The target is the omega subunit of bacterial DNA-directed RNA polymerase, a small protein that assists assembly of the enzyme. The binder is a nanobody (VHH), numbered sequentially along its chain rather than by an antibody convention.

Target sequence: MARITVEDCLARIGDDNRFALVHLAVERIRQHRNGEPFLVEGKNKEIVMTLREIAAGKVSFDNIFDLPEQRRAQQEAEAAAATETEPENGEEAA

Starting nanobody: EVQLLESGGGEVQPGGSLRLSCAASGFTISSYLVSWYRQAPGKQREWVSTIDEGGLTIYAESVKGRFTISRDNAKNTLYLQMSSLRAEDTAVYYCATSKSTYEGGRLIYGKPYWGQGTLVTVKP

The predicted pose of the binder on its target:
Amino acid sequence: MARITVEDCLARIGDDNRFALVHLAVERIRQHRNGEPFLVEGKNKEIVMTLREIAAGKVSFDNIFDLPEQRRAQQEAEAAAATETEPENGEEAA
Amino acid sequence: EVQLLESGGGEVQPGGSLRLSCAASGFTISSYLVSWYRQAPGKQREWVSTIDEGGLTIYAESVKGRFTISRDNAKNTLYLQMSSLRAEDTAVYYCATSKSTYEGGRLIYGKPYWGQGTLVTVKP
């Protein structure tokens, strides 16, 4: 367990929220096990990566249930933009 | 009234095993997020493991692979199977529970209920 990472989470969400941190982490881990990507880089174990997402402010009590929808919407927008803006070579004029 | 009662603690040699129980009353244990915590003398209470309403389990890295959390819905009881015990596992073990909801665009969680604890001592 990464004590420093838990302390970083509590600094962001408040020291009184130590038990509540478990609720947030559980829900995010469920999302990760269902295919949601981690929003931070690194090669930590599942729980440590999740705590890092919370400490970085990318996962919060306010956004936890919105994150999968936001990711899907962003991916769809990026795919649509890529299709519409595919680079074209200039036509060769005679 | 919500009550949690831990049992199964005791003395064990290093490498030994114990099974802790947490009998719940006043609520249905499978409808709540339930956890084990532990507290060694002079230290803050430390999260050990959690099982949620849907049966998802997670573990602190210090116990992963050695401890197994489970529940028996018919007995309304939470368990912690501990194996390969080490001196650093010596602590009072507590079960705890709370429920959460999604209100006003925010995850809201209730105040946790705690048991009285059961002492686990791993002799050197």
């Amino acid at each position: 367990m990464a004590r420093i990472t838990v302390e970083d989470c509590l600094a962001r969400i408040g020291d009184d929220n130590r038990f509540a941190l478990v609720h947030l982490a559980v829900e995010r881990i469920r999302q990760h096990r269902n295919g949601e990507p981690f929003l931070v880089e690194g090669k930590n174990k599942e729980i440590v990566m999740t705590l890092r997402e919370i400490a970085a402010g990318k996962v919060s009590f306010d956004n936890i249930f919105d994150l999968p929808e936001q990711r899907r919407a962003q991916q769809e927008a990026e795919a649509a933009a890529a299709t519409e803006t595919e680079p074209e070579n200039g036509e060769e004029a005679a | 009234e919500v009550q949690l009662l831990e049992s199964g603690g005791g003395e064990v040699q290093p490498g030994g095993s114990l099974r802790l129980s947490c009998a719940a009353s006043g609520f249905t244990i499978s409808s709540y997020l339930v956890s084990w915590y532990r507290q060694a003398p002079g230290k803050q209470r430390e999260w050990v493991s959690t099982i949620d309403e849907g049966g998802l389990t997670i573990y602190a890295e210090s116990v992963k692979g050695r401890f197994t959390i489970s529940r028996d819905n018919a007995k309304n009881t939470l368990y912690l199977q501990m194996s390969s015990l080490r001196a650093e596992d010596t602590a009072v073990y507590y079960c705890a529970t709370s429920k959460s909801t999604y209100e006003g665009g925010r995850l809201i969680y209730g105040k946790p209920y705690w048991g009285q604890g059961t002492l686990v001592t791993v002799k050197p």

The site on the target is mostly helical. One stretch presents F19, A20, V22, H23, L24, V26 and I29, a largely nonpolar surface followed by the basic R30 and R33. K45 and I47 also contribute, as does a segment running from the loop residues F61 and D62 into the helical I64 and F65. All structures and effects described here are computed predictions, with no experimental test behind them.

## Variant 1: Y to V at position 109

In the starting design, Y109 of CDR3 rests against target A20 and H23. Predicted affinity increases with valine, and the change is carried forward. V109 keeps both contacts and adds target F19, which suggests that a compact aliphatic group fits here better than a phenol ring. Elsewhere, binder E53 gains a salt bridge to target R30, and binder W47 loses contact with target I47.

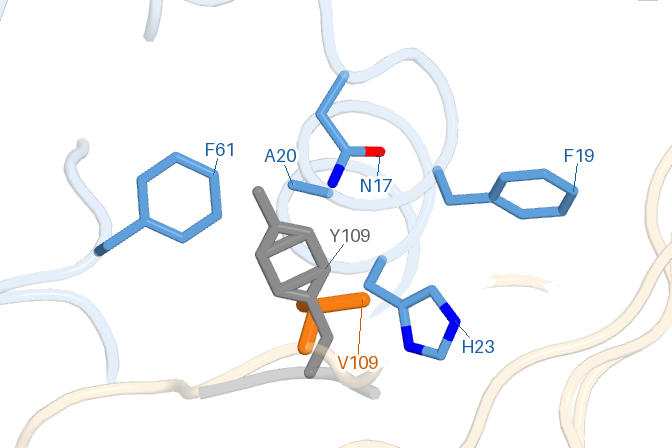
Y to V at position 109, with the old side chain in gray, the new one in orange, and target residues including F19, A20 and H23 in blue. Each close-up shows one of several predicted models, with close polar atoms joined by dashes; some don't hold up in repeat predictions, and the text doesn't count them.

## Variant 2: V to L at position 109

Leucine lengthens the side chain that now meets target F19, A20 and H23. The modelled interaction is about as strong as before, so valine stays. L109 touches the same residues, and the position appears to accept either branched hydrocarbon.

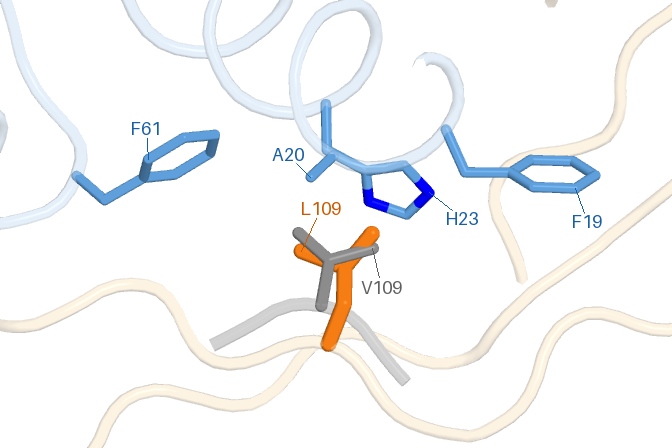
V to L at position 109, beside target F19, A20, H23 and F61.

## Variant 3: A to F at position 96

A96, at the base of CDR3, lies against target F19. Phenylalanine is predicted to destabilize the complex severely and is not kept. No reliable binding arrangement emerges, so its contacts cannot be described. One possibility is that the ring crowds the space that target F19 needs.

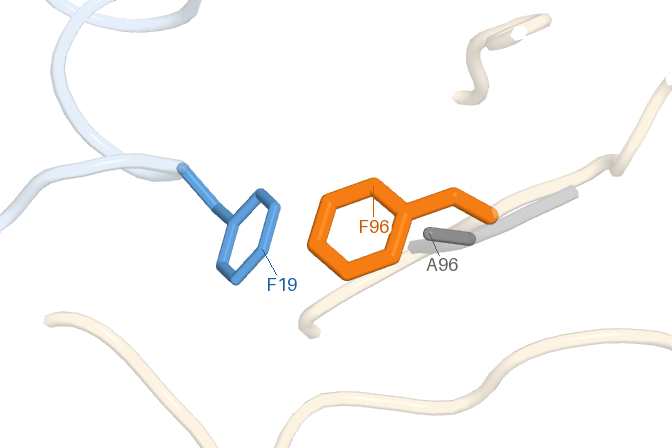
A to F at position 96, with target F19.

## Variant 4: R to Y at position 106

R106 of CDR3 leans on target F61 and forms a salt bridge with target D62. With tyrosine, the modelled interaction gets weaker, and arginine is retained. Y106 touches both residues but has no positive charge to pair with the aspartate, which probably accounts for the loss.

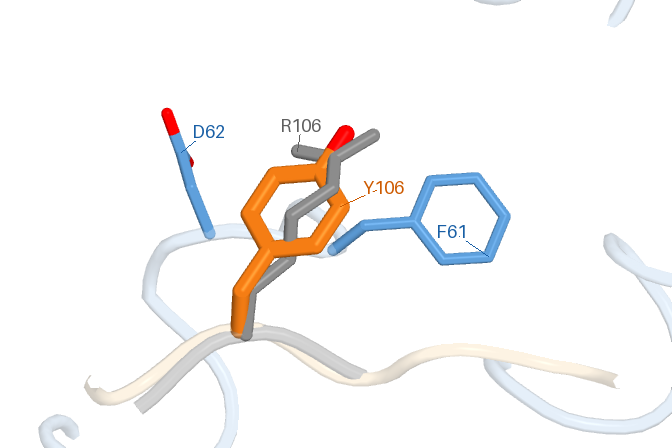
R to Y at position 106, near target F61 and D62.

## Variant 5: D to S at position 52

In CDR2, D52 contacts target V26 and pairs with the charge of target R30. Serine is predicted to be harmless but offers no gain, so D52 remains. S52 only grazes these residues. The hydrogen bond from binder S98 to target H23 also disappears, along with the contact between binder V109 and target F19. The salt bridge may be dispensable because neighbouring binder E53 also engages R30.

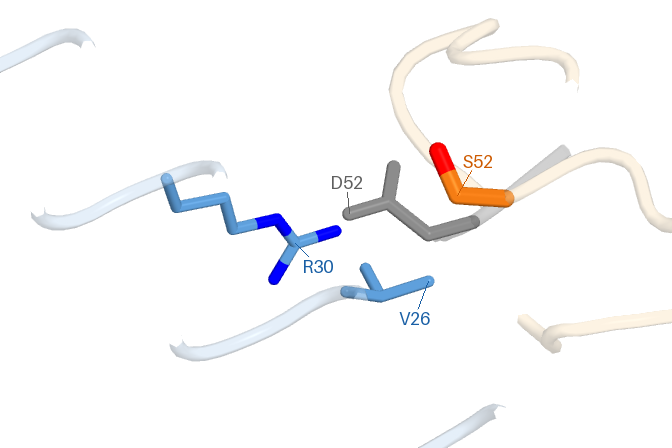
D to S at position 52, with target V26 and R30.

## Variant 6: P to V at position 112

P112 of CDR3 is among the residues surrounding target F19. Valine leaves predicted affinity essentially unchanged and is not adopted. V112 scarcely reaches F19, and binder V109 loses touch with that ring, while binder L33 picks up target V22. Packing elsewhere may make up the difference.

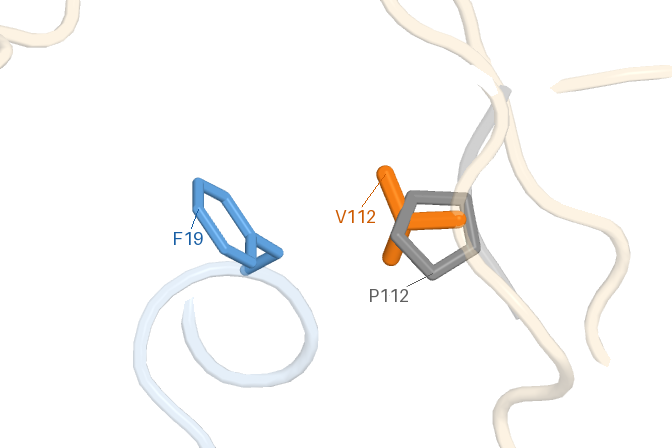
P to V at position 112, next to target F19.

## Variant 7: R to L at position 106

Leucine replaces the arginine that touches target F61 and forms an ion pair with target D62. The change is predicted to be harmful and is set aside. L106 contacts only D62, where a hydrocarbon is presumably a poor substitute for a complementary charge.

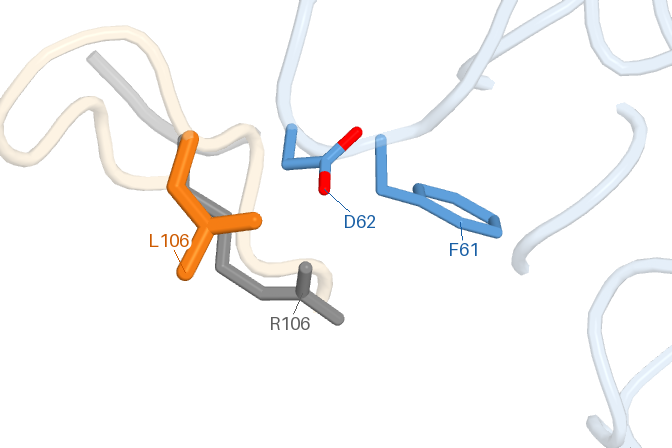
R to L at position 106, with target F61 and D62.

## Variant 8: I to V at position 58

In the best design so far, I58 of CDR2 sits against target I29. Valine, one carbon smaller, is predicted to stabilize the complex and is carried forward with V109. V58 keeps I29 and also meets target I47. The shorter side chain may let this part of the nanobody settle more snugly against the two isoleucines.

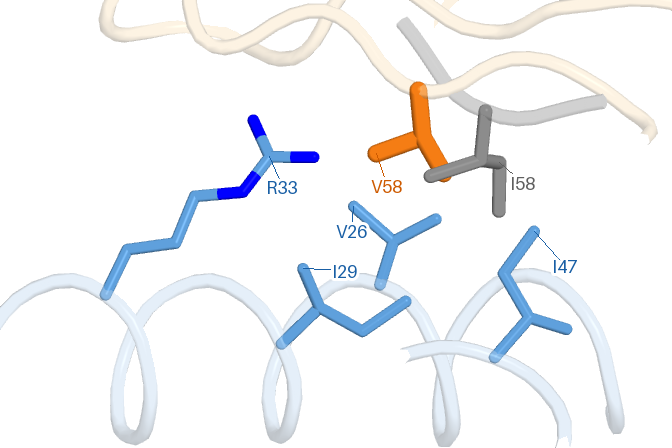
I to V at position 58, among target V26, I29, R33 and I47.

## Variant 9: T to V at position 97

T97 of CDR3 makes only glancing contact with target F19. Exchanging its hydroxyl for a methyl group is predicted to be neutral, and threonine stays. V97 has no persistent contact with the target, consistent with a position that contributes little directly.

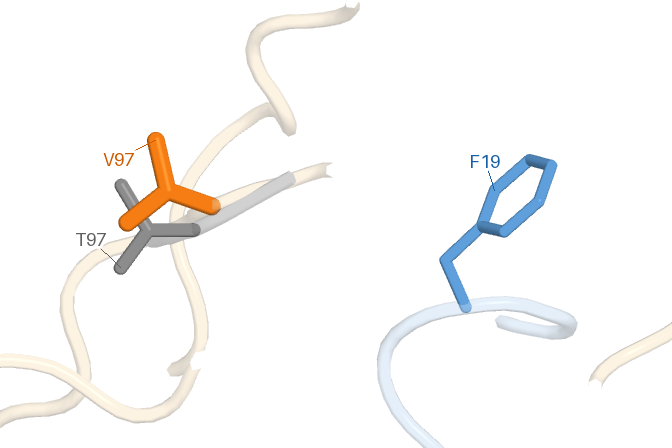
T to V at position 97, with target F19.

## Variant 10: V to P at position 109

Proline takes the place of the valine lying on target F19, A20 and H23. Predicted affinity decreases, so valine is kept. P109 touches target A20 and F61 but gives up F19 and H23. Binder L107 trades target I64 for H23, and binder T50 gains target V22. Proline's constrained backbone may reposition the loop unfavourably.

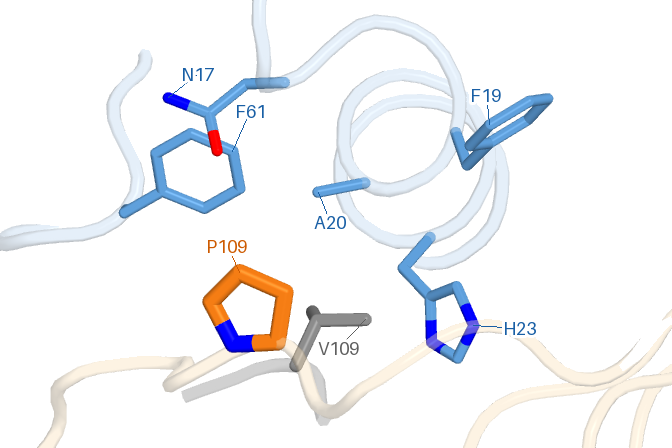
V to P at position 109, near target F19, A20, H23 and F61.

## Variant 11: Y to F at position 102

Y102 of CDR3 rests on target F65. Removing its hydroxyl makes no appreciable difference to the modelled interaction, and tyrosine remains. F102 holds the same contact, so the hydroxyl seems unnecessary.

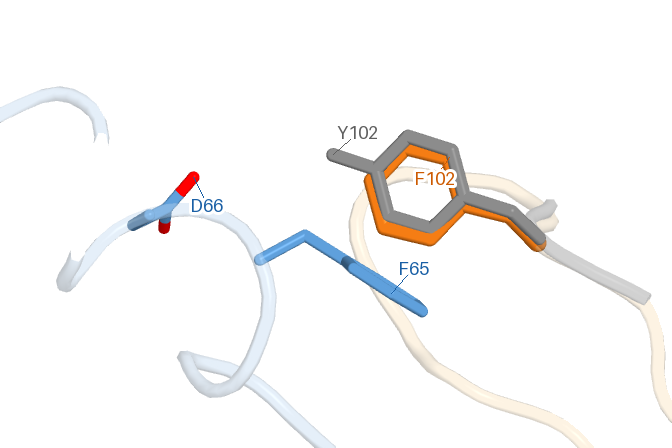
Y to F at position 102, beside target F65 and D66.

## Variant 12: L to T at position 33

Binder L33, in CDR1, spans target H23 and V26. The smaller, more polar threonine is predicted to be harmless, though it is not taken forward. T33 keeps only H23. Losing V26 may cost little because CDR2 also lies over that part of the helix.

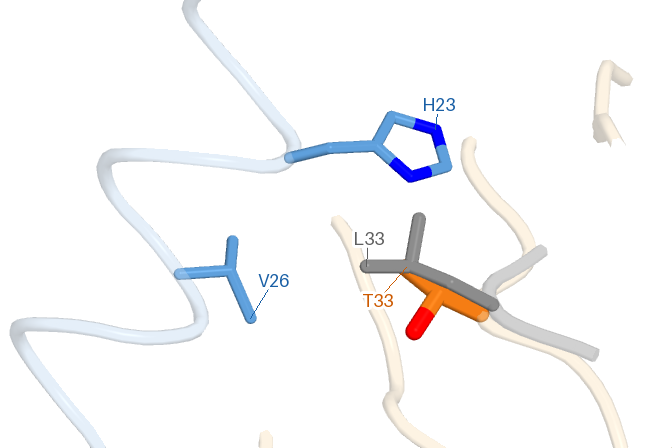
L to T at position 33, with target H23 and V26.

## Variant 13: V to Y at position 109

This change restores the starting tyrosine, now alongside V58, in place of the valine touching target F19, A20 and H23. The modelled interaction gets weaker, and V109 stays. Y109 contacts target A20 and F61, missing F19 and H23. As in the first comparison, the large ring appears less suited to this surface.

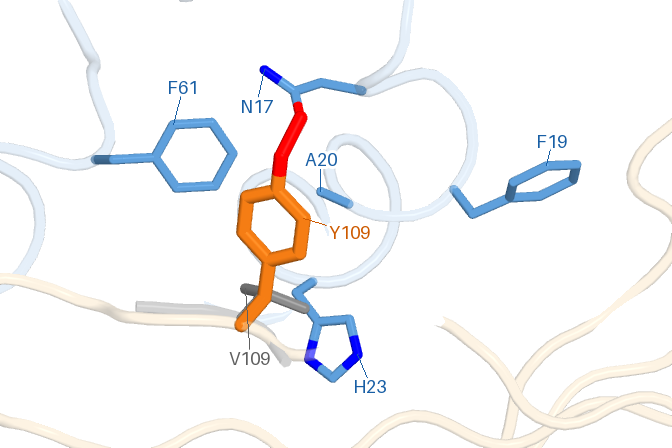
V to Y at position 109, among target F19, A20, H23 and F61.

## Variant 14: R to F at position 106

In the best design so far, R106 lies against target F61 and D62 and forms a salt bridge with the latter. Phenylalanine is predicted to destabilize the complex and is dropped. F106 touches D62 alone, and the missing charge pair is again the likely cause.

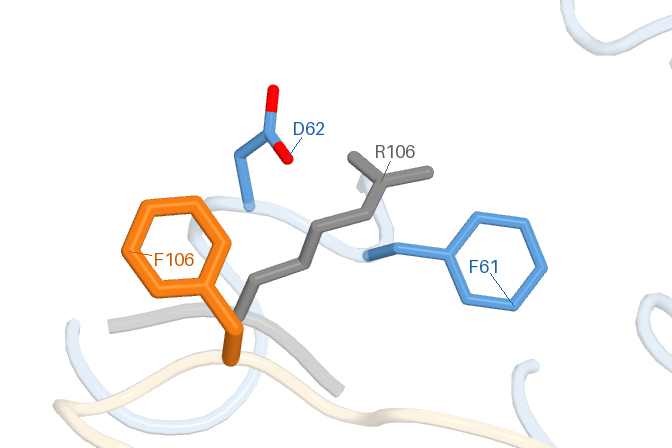
R to F at position 106, beside target F61 and D62.

## Variant 15: V to S at position 109

Serine puts a small polar group where valine meets target F19, A20 and H23. Predicted affinity decreases, and the change is not kept. S109 retains A20 and H23 but not F19, while binder S100 and L107 gain contact with H23. Being smaller than tyrosine is apparently not enough, and the position seems to need some nonpolar bulk.

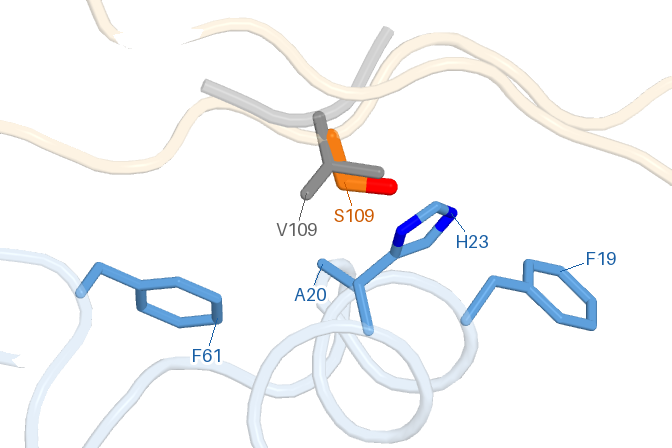
V to S at position 109, with target F19, A20, H23 and F61.

## Variant 16: R to N at position 106

Asparagine offers a neutral amide in place of the arginine that contacts target F61 and pairs with target D62. It is predicted to be harmful, so R106 stays. N106 merely brushes target F61, D62 and F65, although binder Q44 gains a hydrogen bond to target R18. Polarity without arginine's reach and charge appears insufficient.

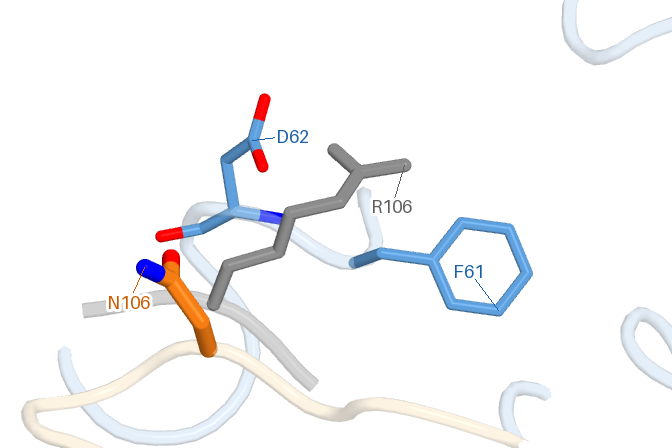
R to N at position 106, near target F61 and D62.

## Variant 17: L to Y at position 107

L107 of CDR3 nestles among target L24, F61, I64 and F65, with a hydrogen bond between its backbone and that of F61. Tyrosine is predicted to be helpful and joins the best design so far. Y107 preserves all these interactions and adds target H23, probably because its ring fills the hydrophobic patch more fully. Binder R106 loses its packing against target D62 but keeps the salt bridge.

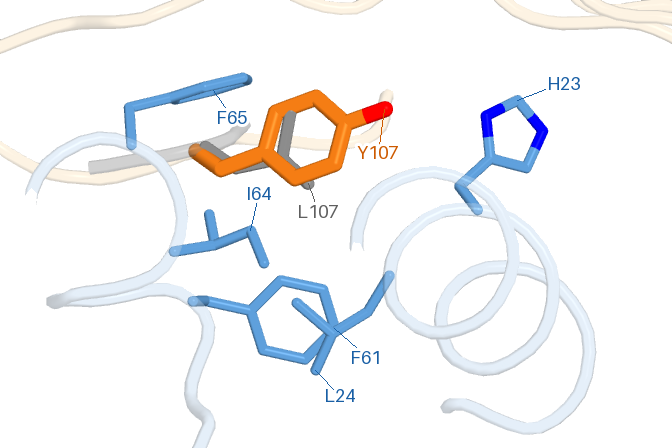
L to Y at position 107, among target H23, L24, F61, I64 and F65.

## Variant 18: Y to R at position 102

Arginine replaces the tyrosine that lies on target F65. Predicted affinity holds roughly steady, and Y102 is retained. R102 still contacts F65, and binder G105 gains backbone hydrogen bonds to target I64 and F65. Meanwhile, binder R106 and Y107 stop packing against target F61, and binder D52 loses its salt bridge to target R30. These gains and losses may cancel.

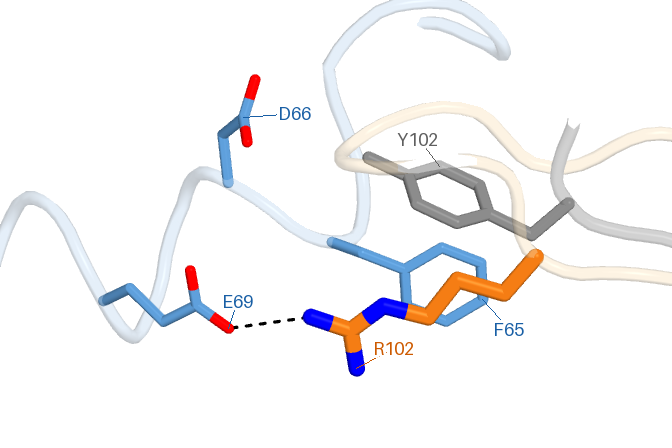
Y to R at position 102, with target F65, D66 and E69.

## The resulting design

The best design overall combines Y to V at position 109, I to V at position 58 and L to Y at position 107. Its modelled interaction is much stronger than that of the starting design, although confidence in the predicted interface is moderate.

Final nanobody: EVQLLESGGGEVQPGGSLRLSCAASGFTISSYLVSWYRQAPGKQREWVSTIDEGGLTVYAESVKGRFTISRDNAKNTLYLQMSSLRAEDTAVYYCATSKSTYEGGRYIVGKPYWGQGTLVTVKP

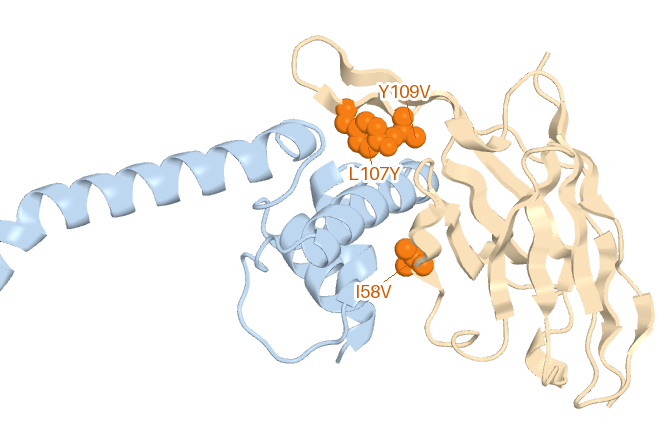
The whole final complex, with the target in pale blue, the binder in pale orange and the side chains that differ from the start as orange spheres.

## What the predictions favour

The clearest preferences lie in CDR3. At binder position 106, the predictions favour arginine, paired with target D62, over every uncharged replacement tried. At 107 they favour tyrosine over leucine against target H23, L24, F61, I64 and F65. At 109 they favour a branched aliphatic residue, valine or leucine, on target F19, A20 and H23. Overall fit there probably matters more than the F19 contact alone, which some neutral variants also lose.

In CDR2, valine is preferred to isoleucine at position 58, facing target V26, I29 and I47. Acidic binder residues complement the basic edge of the site, with D52 and E53 pairing with target R30 and E61 with target K45. Of these, only D52 is varied, and it appears replaceable. Binder Y37 and W114 help enclose target F19, but their contributions are not tested. Positions 33, 97, 102 and 112 tolerate the changes tried without predicted benefit.

The predictions argue against removing the positive charge at 106 and against tyrosine, proline or serine at 109. Most strongly, they argue against a bulky ring at 96, where a small alanine sits beside target F19.